The binder covered a patch of bacterial 3-hydroxylacyl-ACP dehydratase made up of an exposed β-strand, a neighbouring helix and several loops. A 65-residue minibinder, it paired its third strand with the target's strand and laid its first helix over the rest. All structures and binding outcomes here were computed, not measured.

Target sequence: MNNITISDLTLDDLLPHRGHMMLLDKVLEVDSKHALTLCRVKKSWPMADETGVHPLILIELAAQTAGVCNGLDRIQTQGIDSDQMGWLVGVKKTEFFINTLPFGSEIMVQAENTYNFENLREVSCQLHLDNTLICTSLLQLFQA

Starting binder: GRFFIKVTVMLESGDSAEVERITPAEDADEVVLLAQVEAKEKLKEETGDDGNYIQFKIKIVPIPN

Predicted complex (target, then binder):
């Protein structure tokens, strides 16, 4: 069994996203069923305009955070060199409480696995800007 | 390789819209994100309702070479 500590893992180890599509800045907490992440809203993000970023980016933040806990589970069961591929196949029960994300804002993203059967995962997500809830969502992911 | 991507957005009313794209595999995650925006915008244009409670279905299929 690998004795890999969380501090030895990078976001590149946990997720396949690269470049401007790697939106998360830091993993604050993670286990096989839960992840808490932090990011700052950047002008380089997709869907940025002069005033901020389109709130649908919050779905992608949630998906990447869900990928963090699924990625840890993958590494612990299959090894660090295992296939990183996972797919967002559904978004359910999503509510937005914000119309745009101001640049420089810090967003905290919580993801919790609520259903796990074969390759299908359902993940409940809550997203906060400065302790204010700005989005909730239930994601469906297919893990290769 | 390449993927076929179809994103369907649905409101509680049952109204829906969809967007289809073909993309190189390395762009798939960004294309899915942009297609969600486009589908939501299309739904707003067709119905006049943007809705804050929405669902998406996302289909991703590799295209044989």
């Amino acid at each position: 069994m690998n004795n890999i500590t969380i501090s030895d893992l990078t976001l590149d180890d946990l997720l396949p996203h690269r470049g401007h599509m790697m939106l998360l800045d830091k993993v604050l907490e993670v286990d096989s069923k839960h992840a808490l992440t932090l990011c700052r809203v950047k002008k380089s993000w997709p869907m940025a305009d002069e005033t901020g970023v389109h709130p649908l980016i919050l779905i992608e933040l949630a998906a990447q955070t869900a990928g963090v806990c699924n990625g840890l589970d993958r590494i612990q069961t299959q090894g660090i060199d295992s296939d990183q591929m996972g797919w967002l196949v559904g978004v359910k029960k999503t509510e937005f409480f914000i119309n745009t994300l101001p640049f420089g804002s810090e967003i905290m993203v919580q993801a919790e696995n609520t259903y796990n059967f074969e390759n299908l995962r359902e993940v409940s997500c809550q997203l906060h800007l400065d302790n204010t809830l700005i989005c909730t969502s239930l994601l469906q992911l297919f893990q290769a | 390789g390449r993927f076929f991507i179809k994103v369907t957005v649905m409101l509680e009313s049952g109204d829906s819209a969809e967007v289809e794209r073909i993309t190189p595999a390395e762009d798939a995650d960004e294309v899915v994100l942009l297609a969600q925006v486009e589908a939501k915008e299309k739904l707003k244009e067709e119905t006049g309702d943007d809705g804050n409670y929405i669902q998406f279905k996302i289909k991703i299929v590799p295209i044989p070479n």

Each candidate was made from the template, meaning the best design up to that point, and compared with it.

D29Y replaced a helix aspartate that touched target His17 and Met21 and lay near the like-charged Glu60. Predicted affinity fell far below the template's. No reliable bound arrangement emerged, so contacts could not explain the loss.

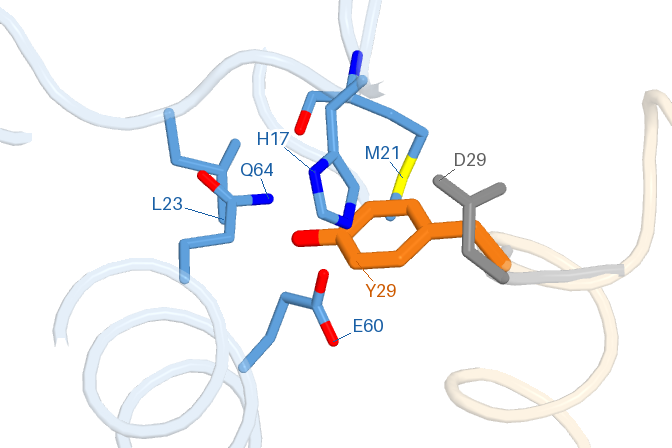
D29Y laid onto the template's pose, with the old side chain gray, the new one orange and target His17, Met21, Leu23, Glu60 and Gln64 blue. Throughout, dashed lines are the polar contacts of just the one model drawn; the description keeps to bonds found in a majority of the models.

K40A/F56M changed binder Lys40 in the helix and Phe56 in the third strand; both touched target Leu56, and the phenylalanine also met Val91. Swapped into the template, the pair greatly boosted predicted binding and was carried forward. Met56 kept the packing and the backbone hydrogen bond to target Val91, while Ala40 made little contact. Binder Glu41 gained a hydrogen bond to target His54, and Asp29 no longer sat near target Glu60. Less bulk may have let the binder settle better, though neither replacement was tested alone.

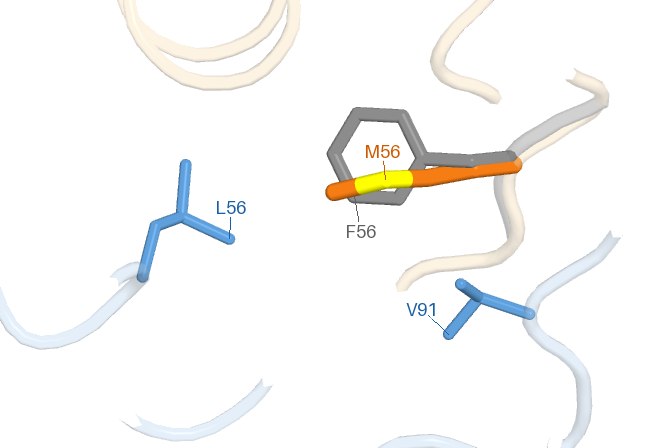
F56M beside target Leu56 and Val91.

I58Y enlarged a strand residue that rested against target Leu88 and Val89. The candidate was predicted to underperform the template badly. Tyr58 kept those contacts and added target Gly90 and Val91, so the extra contact brought no benefit; the ring may have crowded the strand pairing.

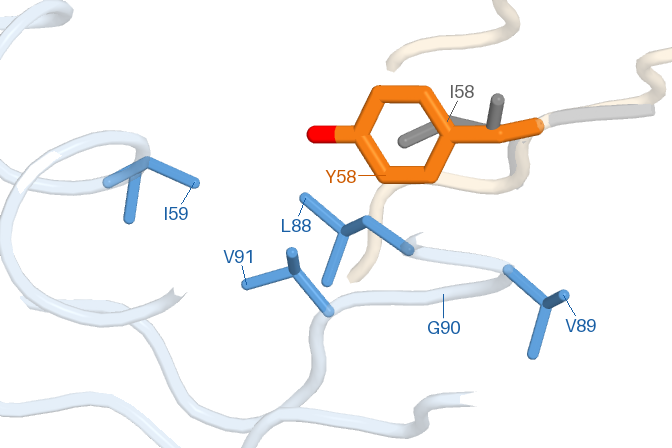
I58Y with target Ile59 and Leu88 through Val91.

D29Y/V32R altered two helix positions: Asp29 touched target His17 and Met21, while Val32 had no steady partner. The pair improved predicted binding and became the template. Tyr29 lay against target Pro16, His17, Met85 and Trp87 and hydrogen-bonded to the Gly86 backbone. Arg32 formed a salt bridge with target Glu60 and leaned on Leu88. Since D29Y alone had fared poorly, the tyrosine probably depended on the arginine, the earlier replacements, or both.

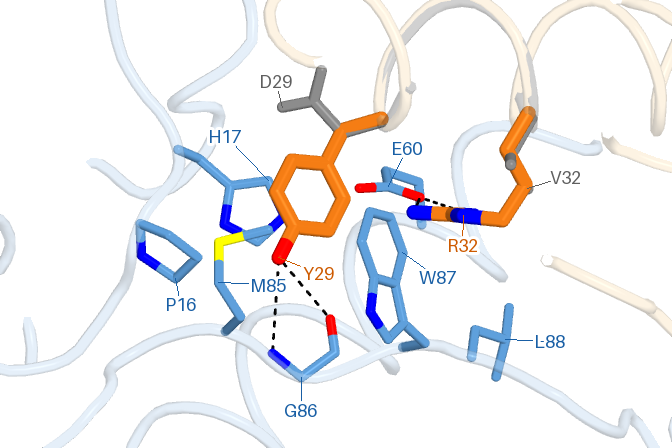
D29Y/V32R among target Pro16, His17, Glu60 and Met85 through Leu88.

R32Y/I58F replaced the arginine paired with target Glu60 and the isoleucine on target Leu88 and Val89. Computed affinity declined from the template's. Tyr32 met target Trp87 and Leu88, bonding to the latter's backbone, and Phe58 spread onto target Gly90 and Val91. Binder Met56 lost target Leu56. The missing salt bridge, another ring at position 58, or both could have been responsible.

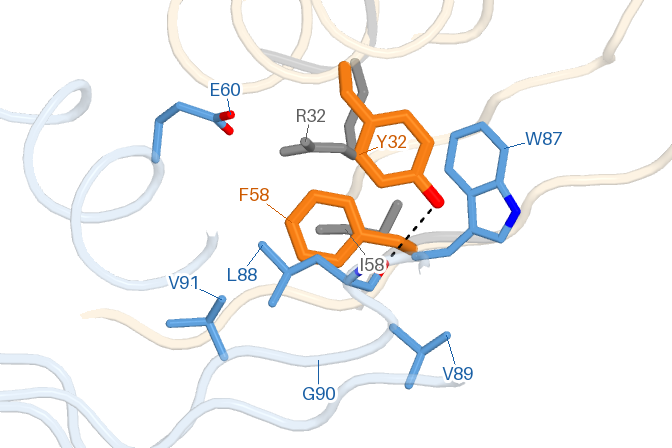
R32Y/I58F with target Glu60 and Trp87 through Val91.

L33P/E41Q changed helix residues Leu33, which touched target Met21, Pro46, Met47 and Glu60, and Glu41, the partner of target His54. Introduced into the template, the pair severely impaired modelled binding. Pro33 retained only target Glu60, Gln41 had no lasting contact, and other helix contacts loosened. Proline lacks the amide hydrogen that a helix needs and may have distorted it, although the lost hydrogen bond could also have mattered.

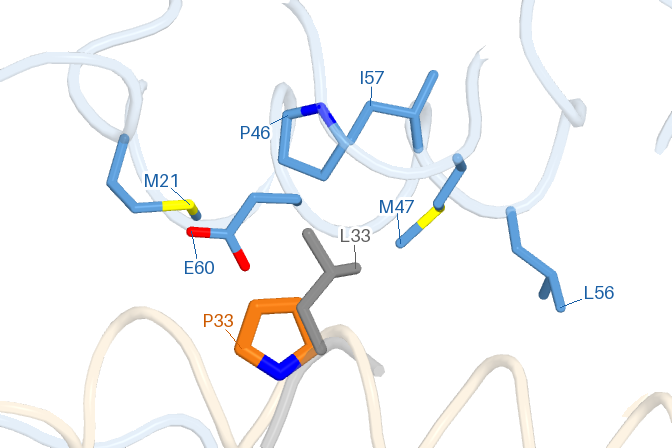
L33P near target Met21, Pro46, Met47 and Glu60.

Y29F removed the hydroxyl that bonded to the backbone of target Gly86. The candidate was predicted to perform like the template, which stayed in place. Phe29 still touched target Pro16, His17, Met85 and Trp87, suggesting that the ring mattered more than the hydrogen bond.

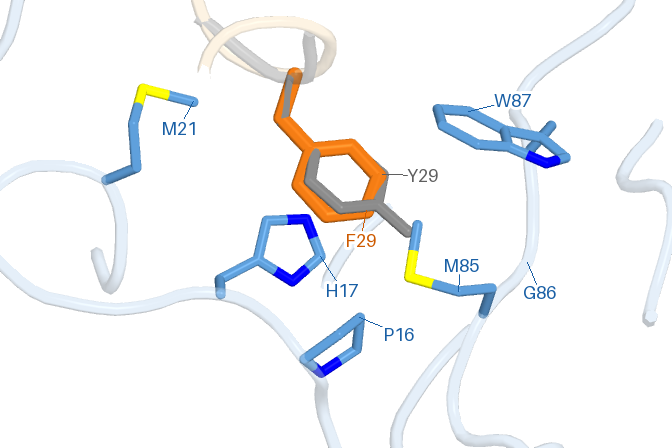
Y29F among target Pro16, His17, Met85, Gly86 and Trp87.

Y29I/N52F replaced that same tyrosine and binder Asn52, a loop residue whose backbone bonded to target Phe96. The pair weakened predicted binding. Ile29 lost target Trp87 and Gly86, while Phe52 kept its backbone bond and added packing against target Phe96. A branched side chain was plausibly a poor substitute for the ring at position 29.

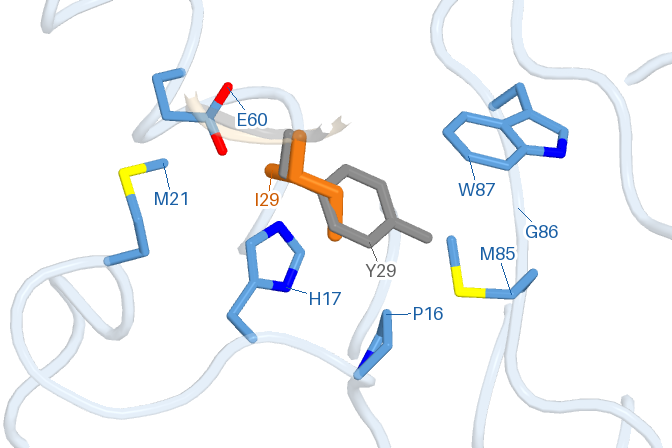
Y29I near target Pro16, His17, Met85 and Trp87.

R32Y/Q55W exchanged the arginine bridging to target Glu60 and a strand glutamine that only grazed target Val91, Lys92 and Lys93. Predicted affinity dropped steeply from the template's. Tyr32 touched target Trp87 and Leu88, and Trp55 lay against both lysines. The added aromatic contact apparently could not make up for the salt bridge, though the tryptophan may have carried its own cost.

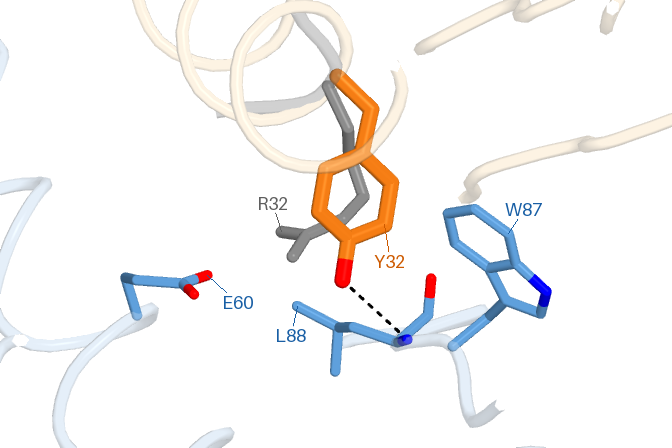
R32Y with target Glu60, Trp87 and Leu88.

N52S shortened the loop residue bonded to target Phe96. Placed in the template, it left predicted binding about the same and was not kept. Ser52 made the same backbone bond, which probably asked little of the side chain.

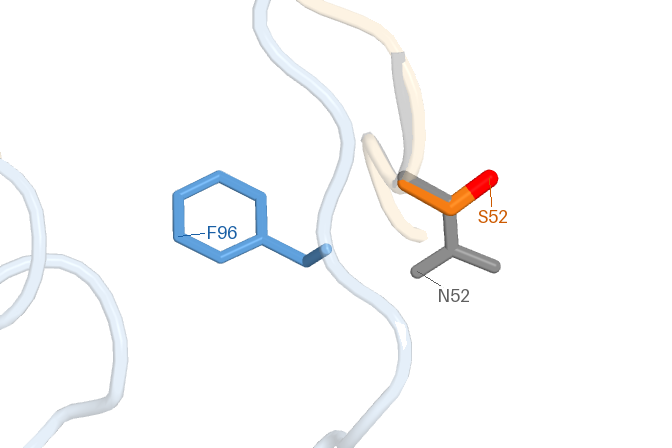
N52S beside target Phe96.

Q55I replaced the glutamine that brushed target Val91, Lys92 and Lys93. The candidate underperformed the template in the prediction. Ile55 only skimmed target Val91, binder Asn52 lost its bond to target Phe96, and binder Ile54 stopped packing against target Thr94. Despite its slight contact, the glutamine may have helped seat this end of the strand.

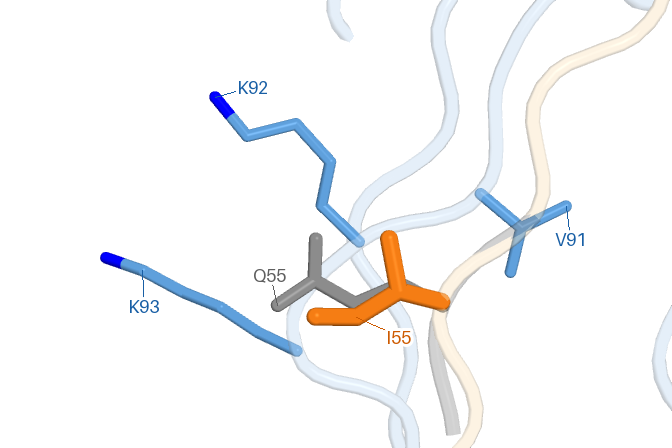
Q55I with target Val91, Lys92 and Lys93.

I54L/K57I changed strand residues Ile54, which lay against target Thr94 and Phe96, and Lys57, which scarcely reached target Val89. The pair had no appreciable effect on predicted binding and was not retained. Leu54 preserved the packing and the backbone bond to target Thr94, and Ile57 remained peripheral, which likely explained the tolerance.

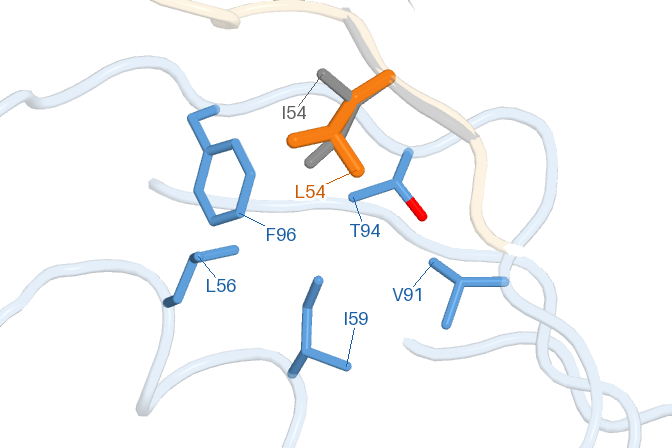
I54L near target Val91, Thr94 and Phe96.

R32L/M56Y replaced the arginine on target Glu60 and Leu88 and the methionine on target Leu56 and Val91. Expected affinity fell far short of the template's. The complex could not be modelled with confidence, so the lost charge and a bulkier position 56 remained only possible causes.

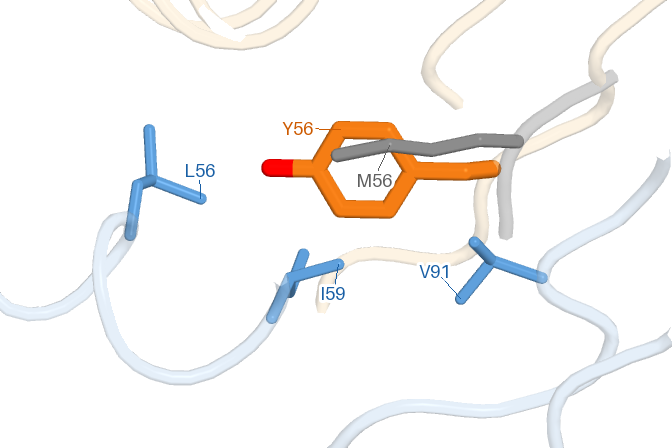
M56Y with target Leu56, Ile59 and Val91.

F3Y/Y29E altered Phe3, a first-strand residue touching target Trp87, and Tyr29, which sat among target Pro16, His17, Met85 and Trp87. Swapped into the template, the pair impaired predicted binding. Tyr3 kept its contact, but Glu29 held only target His17 and Trp87 and brought a negative charge near Glu60. Repulsion and reduced packing were the likely costs.

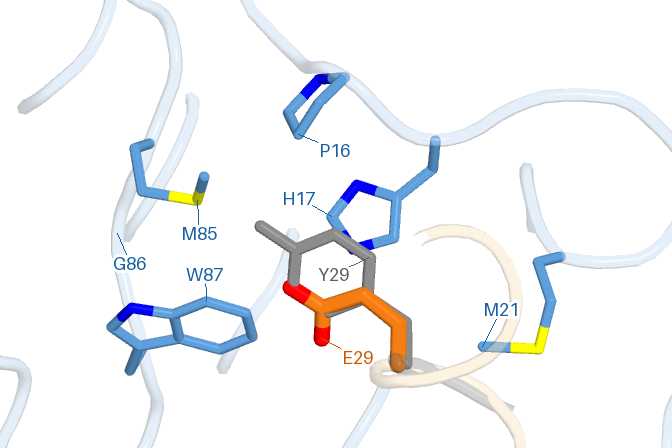
Y29E among target Pro16, His17, Met85 and Trp87.

Y29E/I54F combined the same tyrosine replacement with a change to the isoleucine on target Thr94 and Phe96. The candidate was computed to trail the template by a wide margin. Glu29, again near target Glu60, packed only against His17. Phe54 kept its packing but lost the backbone bond to target Thr94, suggesting that disturbed strand pairing added to the repulsion.

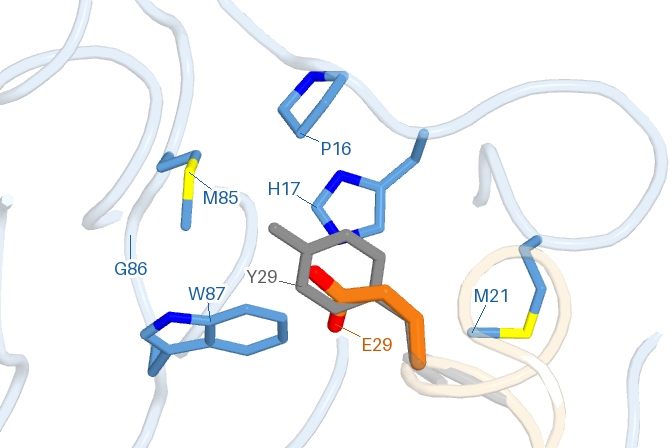
Y29E with target Pro16, His17, Met21 and Met85 through Trp87.

E41M/I58R replaced the glutamate bonded to target His54 and the isoleucine resting on target Leu88 and Val89. The pair sharply weakened predicted binding. There was no trustworthy pose to inspect, but a charge on a nonpolar patch and a lost hydrogen bond were both plausible penalties.

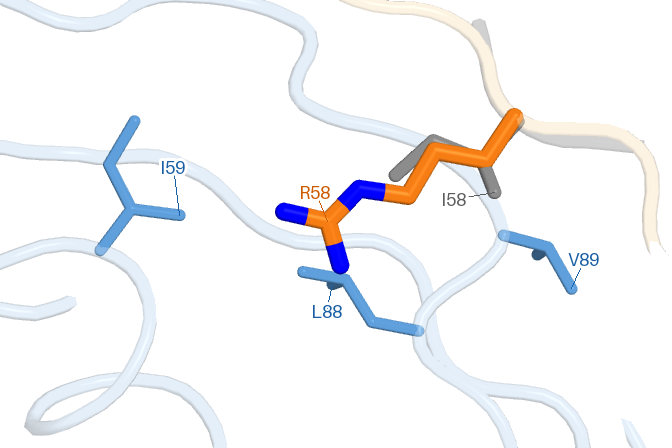
I58R with target Ile59, Leu88 and Val89.

Y53T replaced a strand tyrosine that touched target Glu95. Predicted affinity rose above the template's, and the replacement was carried forward. Thr53 touched target Lys93 as well as Glu95. Binder Gln55 gained a hydrogen bond to the backbone of target Lys92 and Leu33 regained target Ile57, although binder Ile54 lost its packing against target Thr94. Threonine suits β-strands and may have improved the pairing.

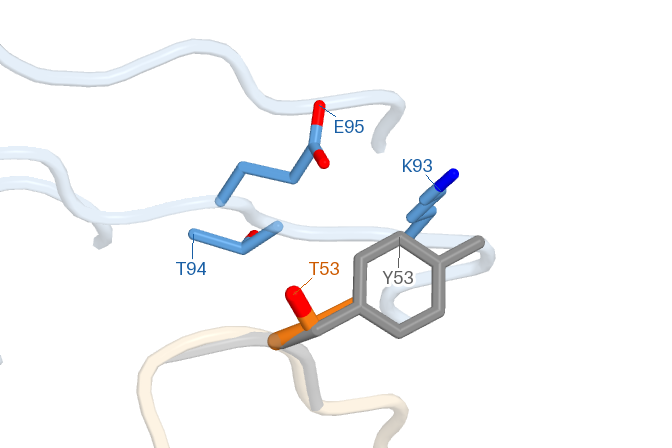
Y53T beside target Lys93, Thr94 and Glu95.

Y29S/Q36I changed the tyrosine nestled against target Pro16, His17, Met85 and Trp87, and a helix glutamine that grazed target Leu56, Ile59 and Leu88. Built into the template, the pair reduced modelled binding. Ser29 made only glancing contacts, Ile36 settled on target Leu56, and binder Leu33, Leu34 and Val37 each lost a partner. Losing the ring probably outweighed the new packing.

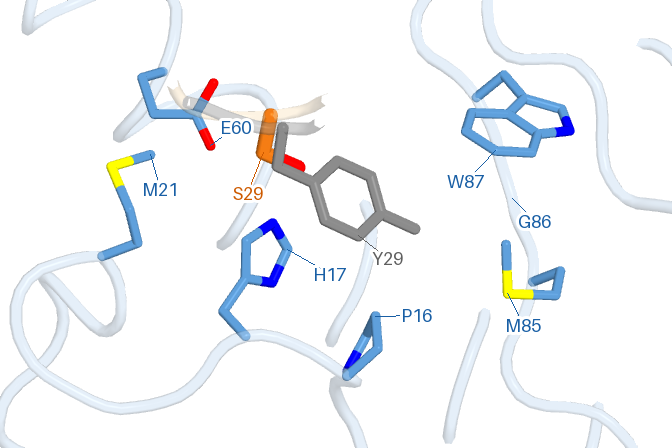
Y29S near target His17, Met21, Glu60 and Trp87.

The best design overall carried D29Y/V32R/K40A/Y53T/F56M. It was predicted to bind far better than the start, with a confidently modelled interface.

Final binder: GRFFIKVTVMLESGDSAEVERITPAEDAYEVRLLAQVEAAEKLKEETGDDGNTIQMKIKIVPIPN

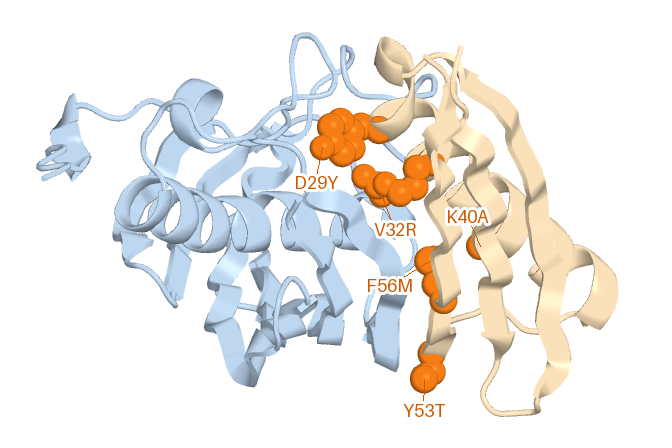
The final complex, with the target pale blue, the binder pale orange and side chains that differ from the start as orange spheres.

The predictions favored a binder strand paired through the backbones of positions 52, 54, 56 and 58 with target Phe96, Thr94, Val91 and Val89. Its preferred side chains were moderate in size: threonine at 53, isoleucine or leucine at 54, glutamine at 55, methionine at 56 and isoleucine at 58. On the helix, they favored an aromatic ring at 29 against target Pro16, His17, Met85 and Trp87, together with arginine at 32 facing target Glu60. The best designs also had leucine at 33, alanine at 40 and glutamate at 41 reaching target His54.

The predictions disfavored rings or charge at binder position 58, small or acidic residues in place of the ring at 29, loss of Arg32, and proline within the helix. Most of these came from paired replacements, so their individual costs remained uncertain.